# Mutations in a minibinder designed against ribonuclease P subunit p14

The target was ribonuclease P protein subunit p14, isoform X2, from Scomber. Its binding site comprised a helix, several strands and adjoining loops.

Target sequence: MKSDNKKDEPAVFKRVVSKNASPYNYMKVSLVLEDESTRLTAIELKQFIITGLKSLYGEVGAALSFDLLKYDEDTLTAFLRVSSRGLVKLWSSLTLLGFYQNQACAFRVLQVSPFLLALTGNSRDLQLD

The starting design was a 63-residue minibinder: DQEYFLIPALEDKNGNQAIQYKDDDGIIYVMIVDKEGQVYTYELGKDEVLSKEEIEELMKELN

This is the structural model for those sequences.
């Protein structure tokens, strides 16, 4: 008798919904802060993310290359590009960042895709670069 | 727009990396990236969270 415990609910392990070999993946994220009036420049945001990478992965994390493709300082919404090999590390670091300058914060990862157009949702967002 | 994230970020001996996450509709996914950068995304189901051990087993099947 093989164990069919609660993990054998209808074949969920067999549903590969996506498979890709793109050298890059793109992330749409927003930063939510306790003080909603707080703003970060693009440089400050990138440095904050780097501190999270270093905190979780040390100097390997600090060396992870990612690009800030677009950033709206009013909504704190950013589009990031990262190598596919670095995607999990970047995502994990964003999720674990909980404080900015002694105030609580959270990154919301809104979308991840190997295709930049999927993150923008329409042709007008093509002006991001 | 509302997203909840469940993060057992894992890496195995073969260089596979995994992350488990939830979308706006409450559907749970596991994304696995292999050592060549190939990304596999698995849809699990609403609130159907895998344990660390179960995700590690899924990564072994890629090798």
């Amino acid at each position: 008798m093989k164990s069919d415990n609660k993990k054998d609910e209808p074949a969920v392990f067999k549903r590969v919904v996506s498979k890709n070999a793109s050298p890059y993946n793109y992330m749409k994220v927003s930063l939510v802060l306790e003080d909603e009036s707080t703003r970060l420049t693009a440089i400050e945001l990138k440095q904050f993310i780097i501190t999270g990478l270093k905190s979780l992965y040390g100097e390997v994390g600090a060396a992870l290359s990612f690009d800030l493709l677009k950033y709206d300082e009013d909504t704190l919404t950013a589009f990031l590009r990262v190598s596919s090999r670095g995607l999990v590390k970047l995502w994990s670091s964003l999720t674990l960042l909980g404080f900015y300058q002694n105030q609580a914060c959270a990154f919301r990862v809104l979308q991840v895709s190997p295709f930049l157009l999927a993150l923008t949702g329409n042709s007008r967002d093509l002006q991001l670069d | 727009d509302q997203e909840y994230f469940l993060i057992p970020a894992l890496e195995d001996k073969n260089g596979n990396q995994a992350i488990q996450y939830k979308d706006d509709d409450g559907i749970i996914y596991v994304m696995i990236v292999d050592k060549e950068g190939q990304v596999y995304t698995y849809e699990l189901g609403k609130d159907e969270v895998l344990s660390k051990e179960e995700i590690e087993e899924l990564m072994k099947e890629l090798n």

The binder's fourth strand paired with the target backbone between R15 and N20, while side chains from its other strands met the target helix around V88, K89 and W91. All structures and binding outcomes described here were computed, not measured.

## 1. Position 11

Mutating E to S at position 11 made the modelled interface deteriorate. The glutamate, on the binder's first strand, had formed a salt bridge with target K89, and the variant could not be placed reliably on the target. Serine is short and uncharged, so losing that bridge was a plausible cause.

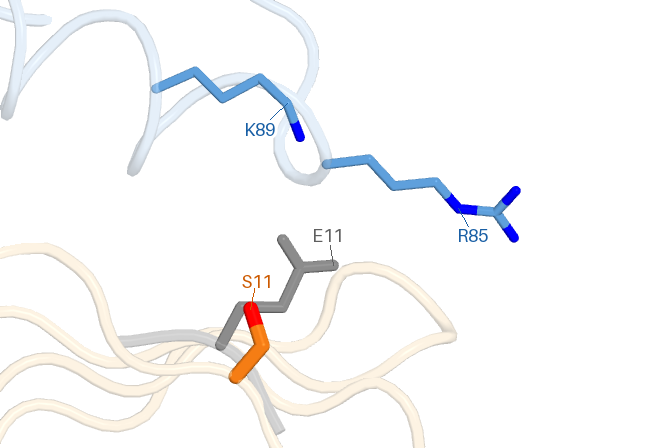
E to S at position 11 near target R85 and K89, with the old side chain gray, the new one orange and target residues blue. In every panel, a dashed line is a polar contact in that particular model; a bond that most other predictions lack is treated as absent in the text.

## 2. Position 39

With V changed to F at position 39, the design ranked lower. The valine's backbone had hydrogen-bonded with that of target N20, as part of the strand pairing. No dependable binding mode emerged for the variant, perhaps because the ring was too bulky there.

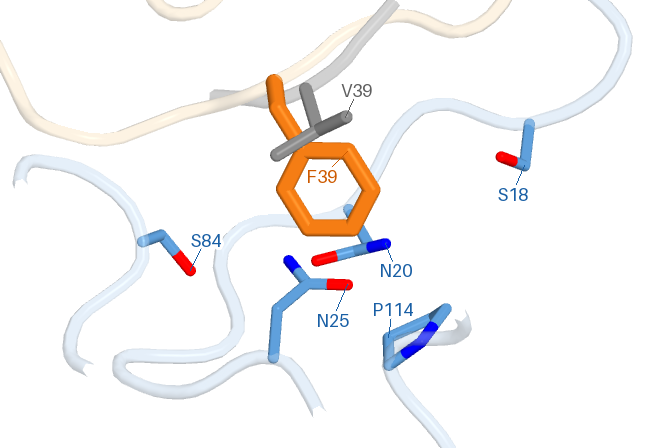
V to F at position 39, with target S18, N20, N25 and S84.

## 3. Position 35

Changing K to R at position 35 left the ranking essentially unchanged. The lysine, in a binder loop, had only grazed target R85, whereas the arginine made a backbone hydrogen bond to it. The mutation conserved the positive charge, and the added bond brought no evident benefit.

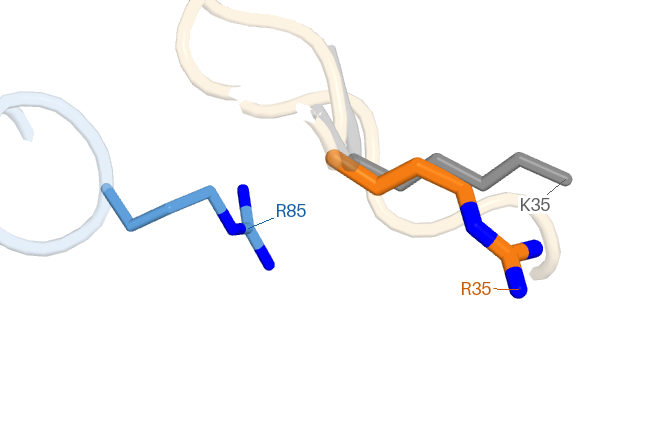
K to R at position 35, beside target R85.

## 4. Positions 11 and 38

The combination of E to P at position 11 and Q to D at position 38 ranked lower. Binder E11 had supplied the salt bridge to target K89, and Q38 had rested against target K19, N20 and A21, hydrogen-bonding to the N20 backbone. The variant's placement was uncertain. Proline removes the charge and suits strands poorly, but either mutation could have been responsible.

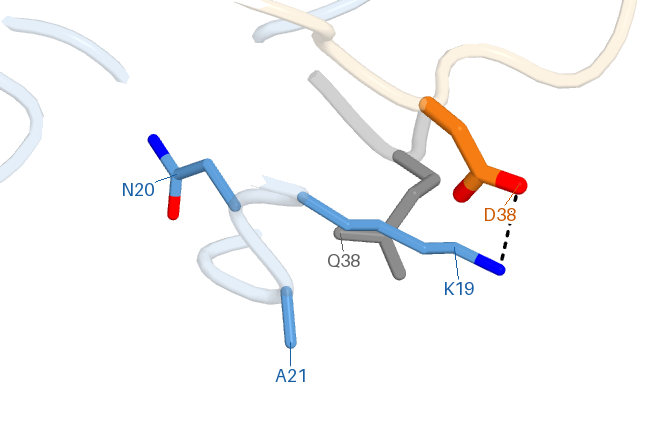
Q to D at position 38, with target K19, N20 and A21.

## 5. Positions 43 and 58

When E to N at position 43 was paired with L to Y at position 58, the modelled interface deteriorated. Binder E43 had paired with the backbone of target R15 and lain against V17, while L58, in the binder's helix, had only brushed target F13. Without a credible bound structure, the effects of the shorter, neutral asparagine and the larger tyrosine remained unclear.

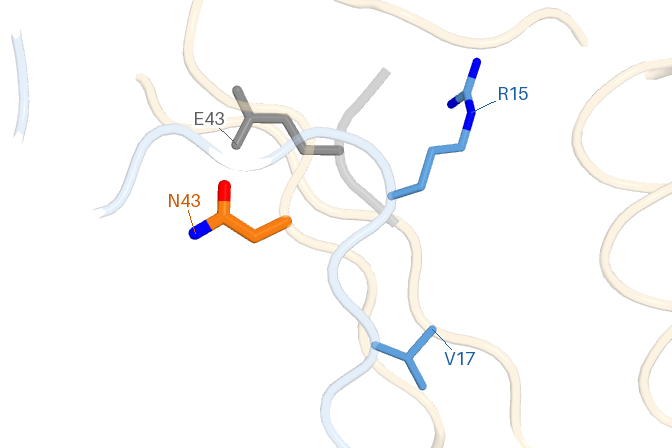
E to N at position 43, near target R15 and V17.

## 6. Positions 42 and 44

Y to E at position 42, together with L to W at position 44, lowered the ranking. These fourth-strand residues had covered target V16 and V12, respectively, and the variant found no well-defined position on the target. A charge beside V16 or an oversized ring beside V12 might have disturbed this nonpolar packing.

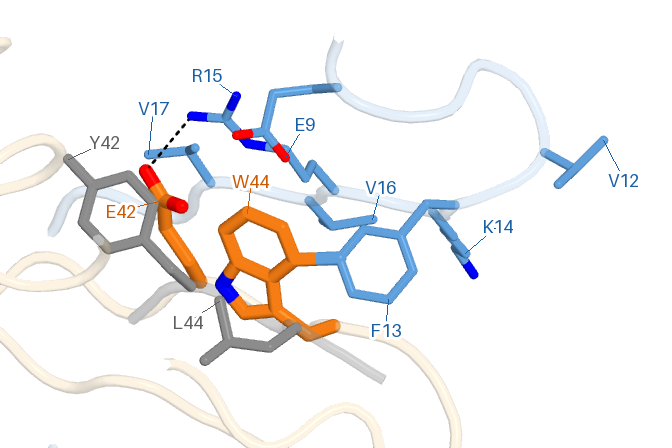
Y to E at position 42 and L to W at position 44, with target E9 and V12 through V17.

## 7. Positions 3 and 17

A design carrying E to H at position 3 and Q to I at position 17 ranked lower. Binder E3 had made no consistent target contact, but Q17, on the second strand, had leaned on target V88 and hydrogen-bonded to K89 and the R85 backbone. Isoleucine cannot make side-chain hydrogen bonds, which may explain why the complex became unreliable, although this mutation was not tested alone.

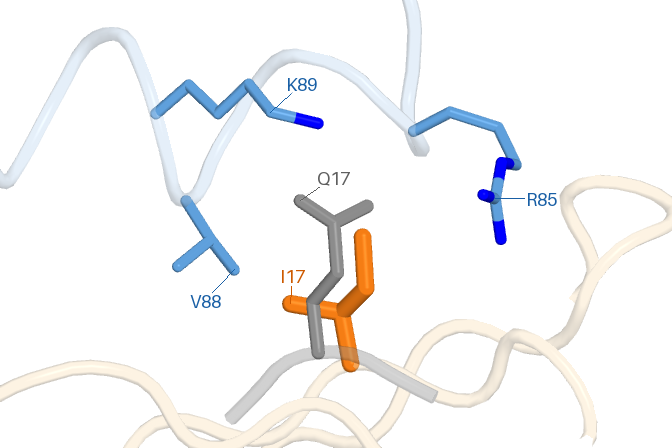
Q to I at position 17, with target R85, V88 and K89.

## 8. Position 54

The modelled interface deteriorated with E to N at position 54. This glutamate in the binder's helix had no persistent contact with the target, yet the variant could not be positioned with confidence. The contacts did not explain the result.

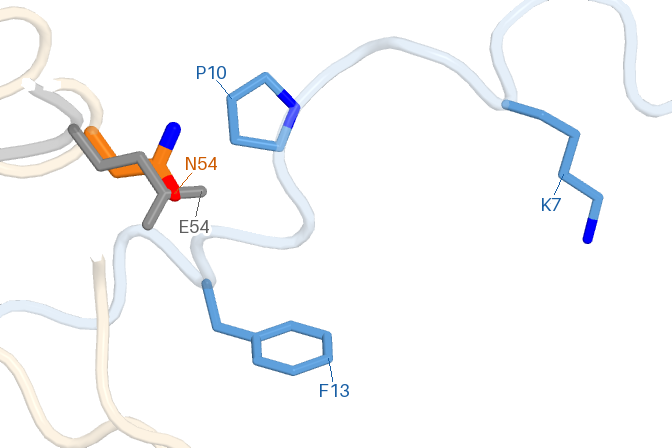
E to N at position 54, with target K7, P10 and F13.

## 9. Position 38

Mutating Q to V at position 38 improved the modelled interface. Valine kept the glutamine's contacts with target K19 and A21 but gave up those with N20, including the hydrogen bond. Its preference for strands and its fit against alanine and the lysine's nonpolar stem may have outweighed that loss. This variant became the best design so far.

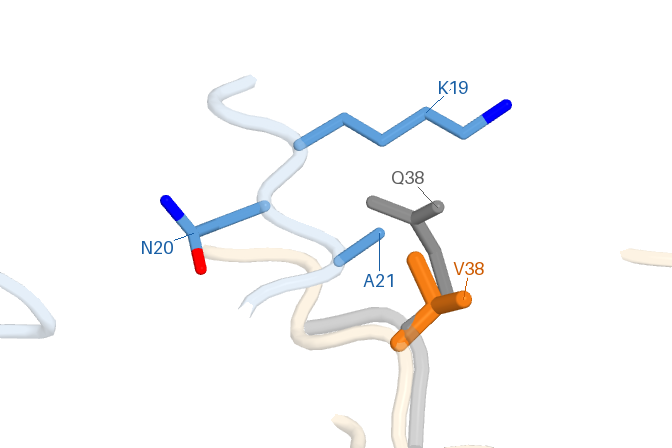
Q to V at position 38, with target K19, N20 and A21.

## 10. Positions 43 and 54

E to D at position 43, combined with E to N at position 54, ranked below the best design so far. In that design, binder E43 only skimmed target R15, whereas the aspartate paired with the R15 backbone and touched V17. Position 54 lost a marginal contact with target F13. Its asparagine had already been unfavorable alone in trial 8, so it may have masked any gain at position 43.

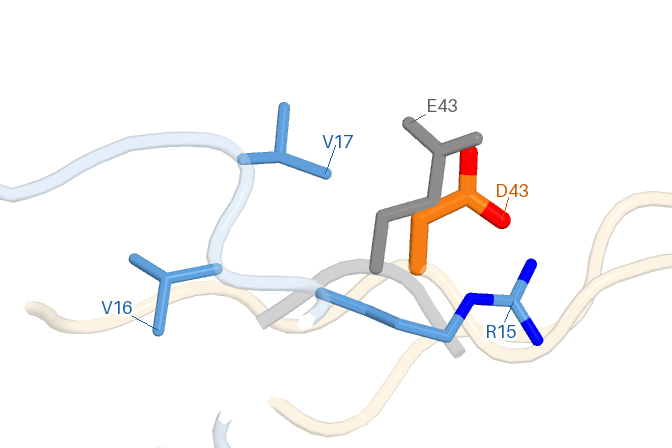
E to D at position 43, alongside target R15, V16 and V17.

## 11. Positions 17 and 54

Introducing Q to Y at position 17 and E to D at position 54 caused the modelled interface to deteriorate. The variant had no trustworthy binding mode. Tyrosine probably could not reproduce the glutamine's fit among target R85, V88 and K89. However, binder position 54 had been sensitive before, despite lying at the fringe near target F13, so the cause was ambiguous.

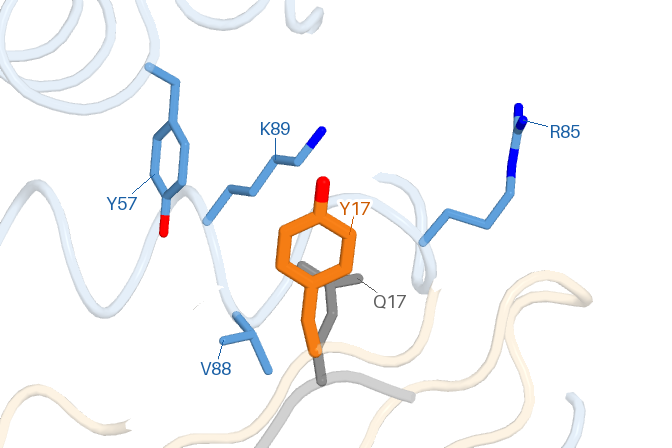
Q to Y at position 17, with target Y57, R85, V88 and K89.

## 12. Position 44

The ranking held about level after L to A at position 44. The leucine had been in only light contact with target V12 and R15. Alanine lay against target K14 instead, and binder Y29 gained contact with target V17. The leucine apparently contributed little in this design, and it was retained.

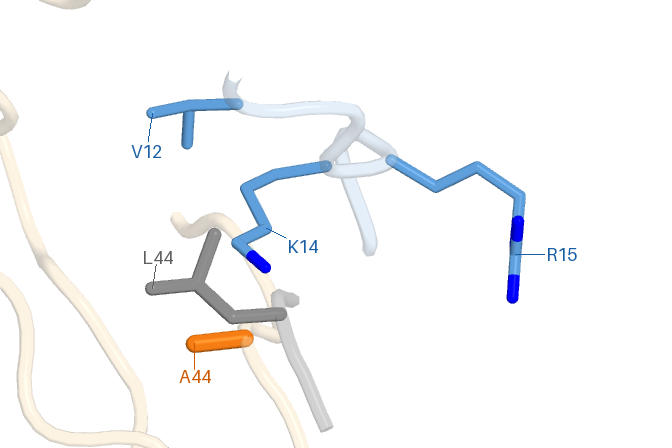
L to A at position 44, with target V12, K14 and R15.

## 13. Position 6

With L to S at position 6, the design ranked higher. The leucine, on the first strand, had made no stable target contact, whereas serine hydrogen-bonded to target T95. Binder A9 also gained a backbone hydrogen bond to target S92. A small hydroxyl side chain may have let this strand settle against the polar residues of the target helix. The mutation was carried forward alongside V38.

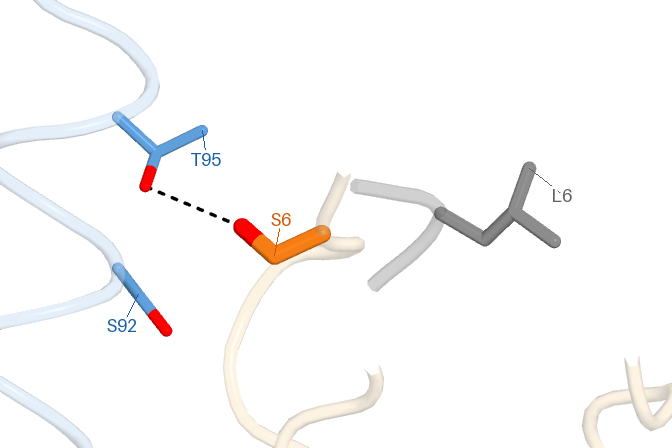
L to S at position 6, with target S92 and T95 and the old binder overlaid on the new pose.

## 14. Positions 35 and 43

K to E at position 35 and E to L at position 43 together made no appreciable difference to the ranking. Position 35 stayed at the edge of target R85 despite the charge reversal. Position 43 exchanged packing against target V17 for glancing contacts with K14 and R15, and binder Y4 lost its contact with target V109. Both positions seemed tolerant, although opposing effects could have cancelled. Neither mutation was kept.

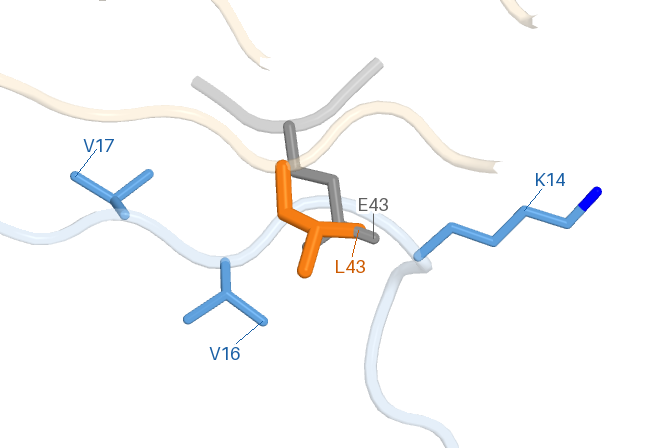
E to L at position 43, with target K14, V16 and V17.

## 15. Positions 8 and 44

Pairing P to M at position 8 with L to F at position 44 greatly improved the modelled interface. The proline had been loosely in touch with target L56, S92 and L96, and the methionine made no lasting contact. Phenylalanine lay against target V12, F13 and K14, where leucine had merely brushed F13. Binder Y4 gained backbone pairing with target V109, and binder T41 a hydrogen bond to target S18. Meanwhile, binder A9 lost its bond to target S92, and binder V33 its packing against target V88.

The ring plausibly covered the target loop more fully, while removing proline may have freed the first strand to adjust. The two contributions were not separated, and both mutations entered the best design so far.

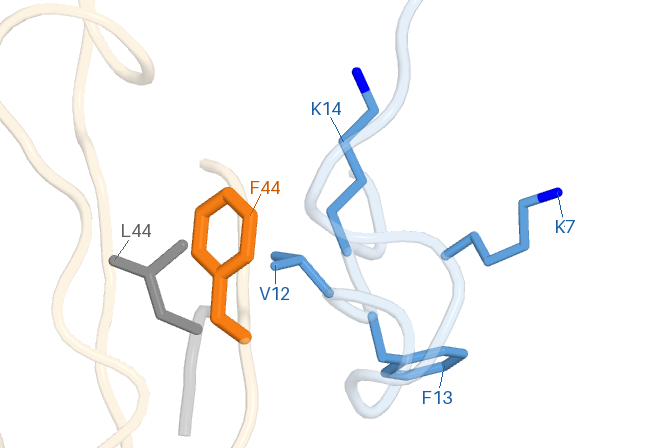
L to F at position 44, with target K7, V12, F13 and K14.

## 16. Positions 3 and 38

The ranking fell with E to S at position 3 and V to E at position 38. Binder E3 had by now formed a salt bridge with target R108 and lain along its side chain, but serine offered only a hydrogen bond. E38 preserved the contacts with target K19 and A21 and added a salt bridge to K19. That new bridge apparently did not make up for losing the R108 bridge, the strand-favoring valine, or both.

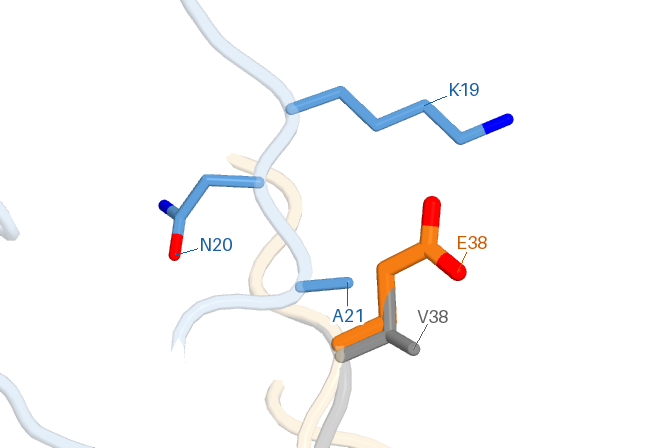
V to E at position 38, with target K19, N20 and A21.

## 17. Position 33

Changing V to L at position 33 made the modelled interface deteriorate sharply. The valine, on the third strand, had only lightly touched target S84, R85 and V88, yet the variant had no reliable placement. The longer leucine may have crowded the target helix or disturbed the binder's own sheet.

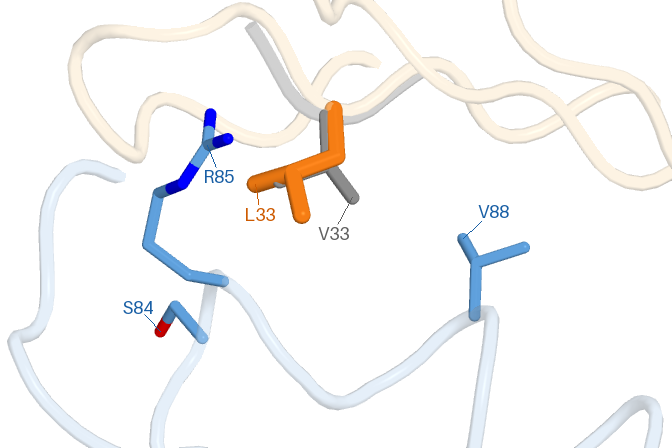
V to L at position 33, facing target S84, R85 and V88.

## 18. Positions 1 and 39

D to V at position 1 with V to T at position 39 ranked about the same as the best design so far. Position 1 had no steady target contact before or after. Threonine, similar to valine in shape, kept the backbone pairing with target N20 and added a hydrogen bond to that backbone. Binder S6, Y42 and F44 gained contacts with target W91, V17 and R15, respectively, but binder T41 lost its contacts with target V17 and its side-chain bond to S18. Gains and losses seemed to balance, and the mutations were not adopted.

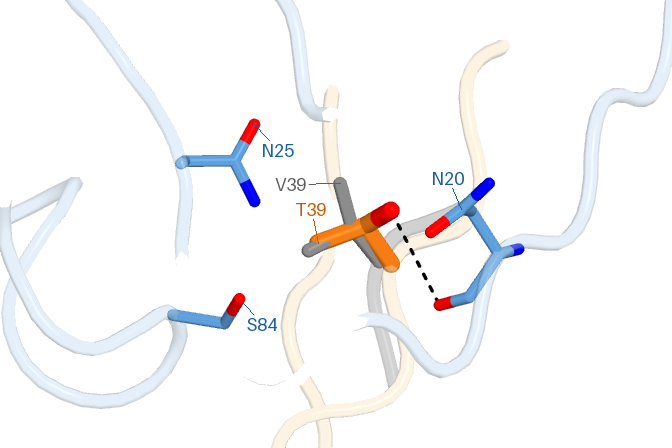
V to T at position 39, with target N20, N25 and S84.

## 19. Position 39

After V to H at position 39, the design ranked far lower. Histidine maintained the backbone pairing with target N20, pressed against N25, S84 and L87, and hydrogen-bonded to N25 and the S84 backbone. These added contacts did not account for the decline. Together with the phenylalanine and threonine variants, the result suggested that this space suited a small, branched side chain better than a ring.

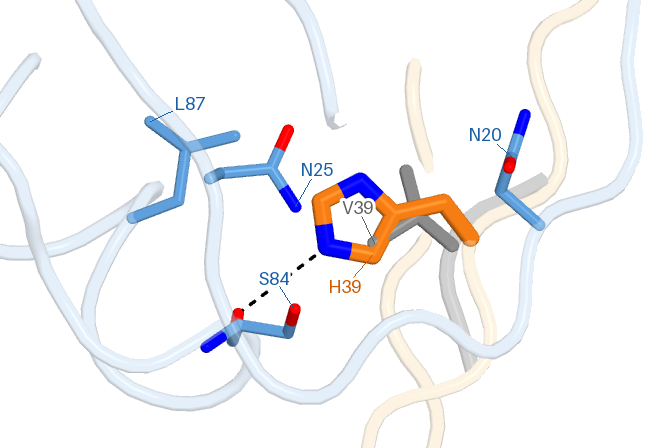
V to H at position 39, with target N20, N25, S84 and L87.

## The final design and what the target wants

The best design overall came from trial 15. It carried L to S at position 6, P to M at position 8, Q to V at position 38 and L to F at position 44. It ranked far above the start, with a confidently predicted interface.

Final sequence: DQEYFSIMALEDKNGNQAIQYKDDDGIIYVMIVDKEGVVYTYEFGKDEVLSKEEIEELMKELN

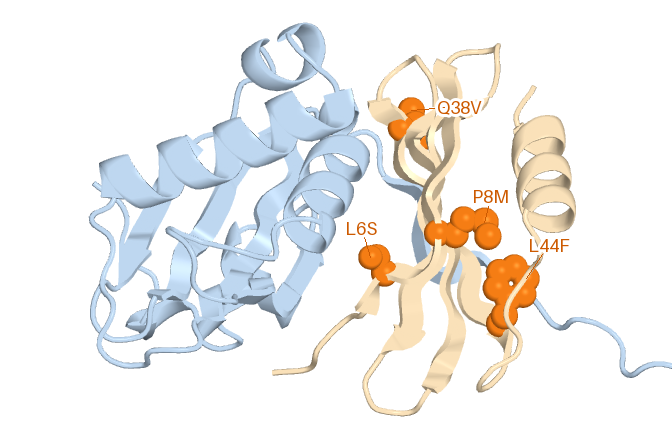
The final complex, with the target pale blue, the binder pale orange and side chains that differ from the start as orange spheres.

The predictions favored a binder strand, positions 38 to 44, running along the target with backbone bonds to R15, V17, S18 and N20. Valine suited position 38, against target K19 and A21, and a compact valine or threonine suited position 39. Phenylalanine at position 44 covered target V12, F13 and K14, although its benefit was seen only together with methionine at position 8.

On the other side of the site, binder Y4, I19 and Y21 provided nonpolar cover for target W91, with Y4 also pairing with target V109. The preferred polar residues were serine at position 6 for target T95, glutamate at position 11 for K89 and, on evidence from paired mutations, glutamine at position 17 for R85 and K89 and glutamate at position 3 for R108.

The predictions argued against rings at position 39, leucine at position 33, and removing the charge at position 11 or, for reasons the contacts did not reveal, at position 54. Extra hydrogen bonds or salt bridges did not by themselves ensure better predicted binding.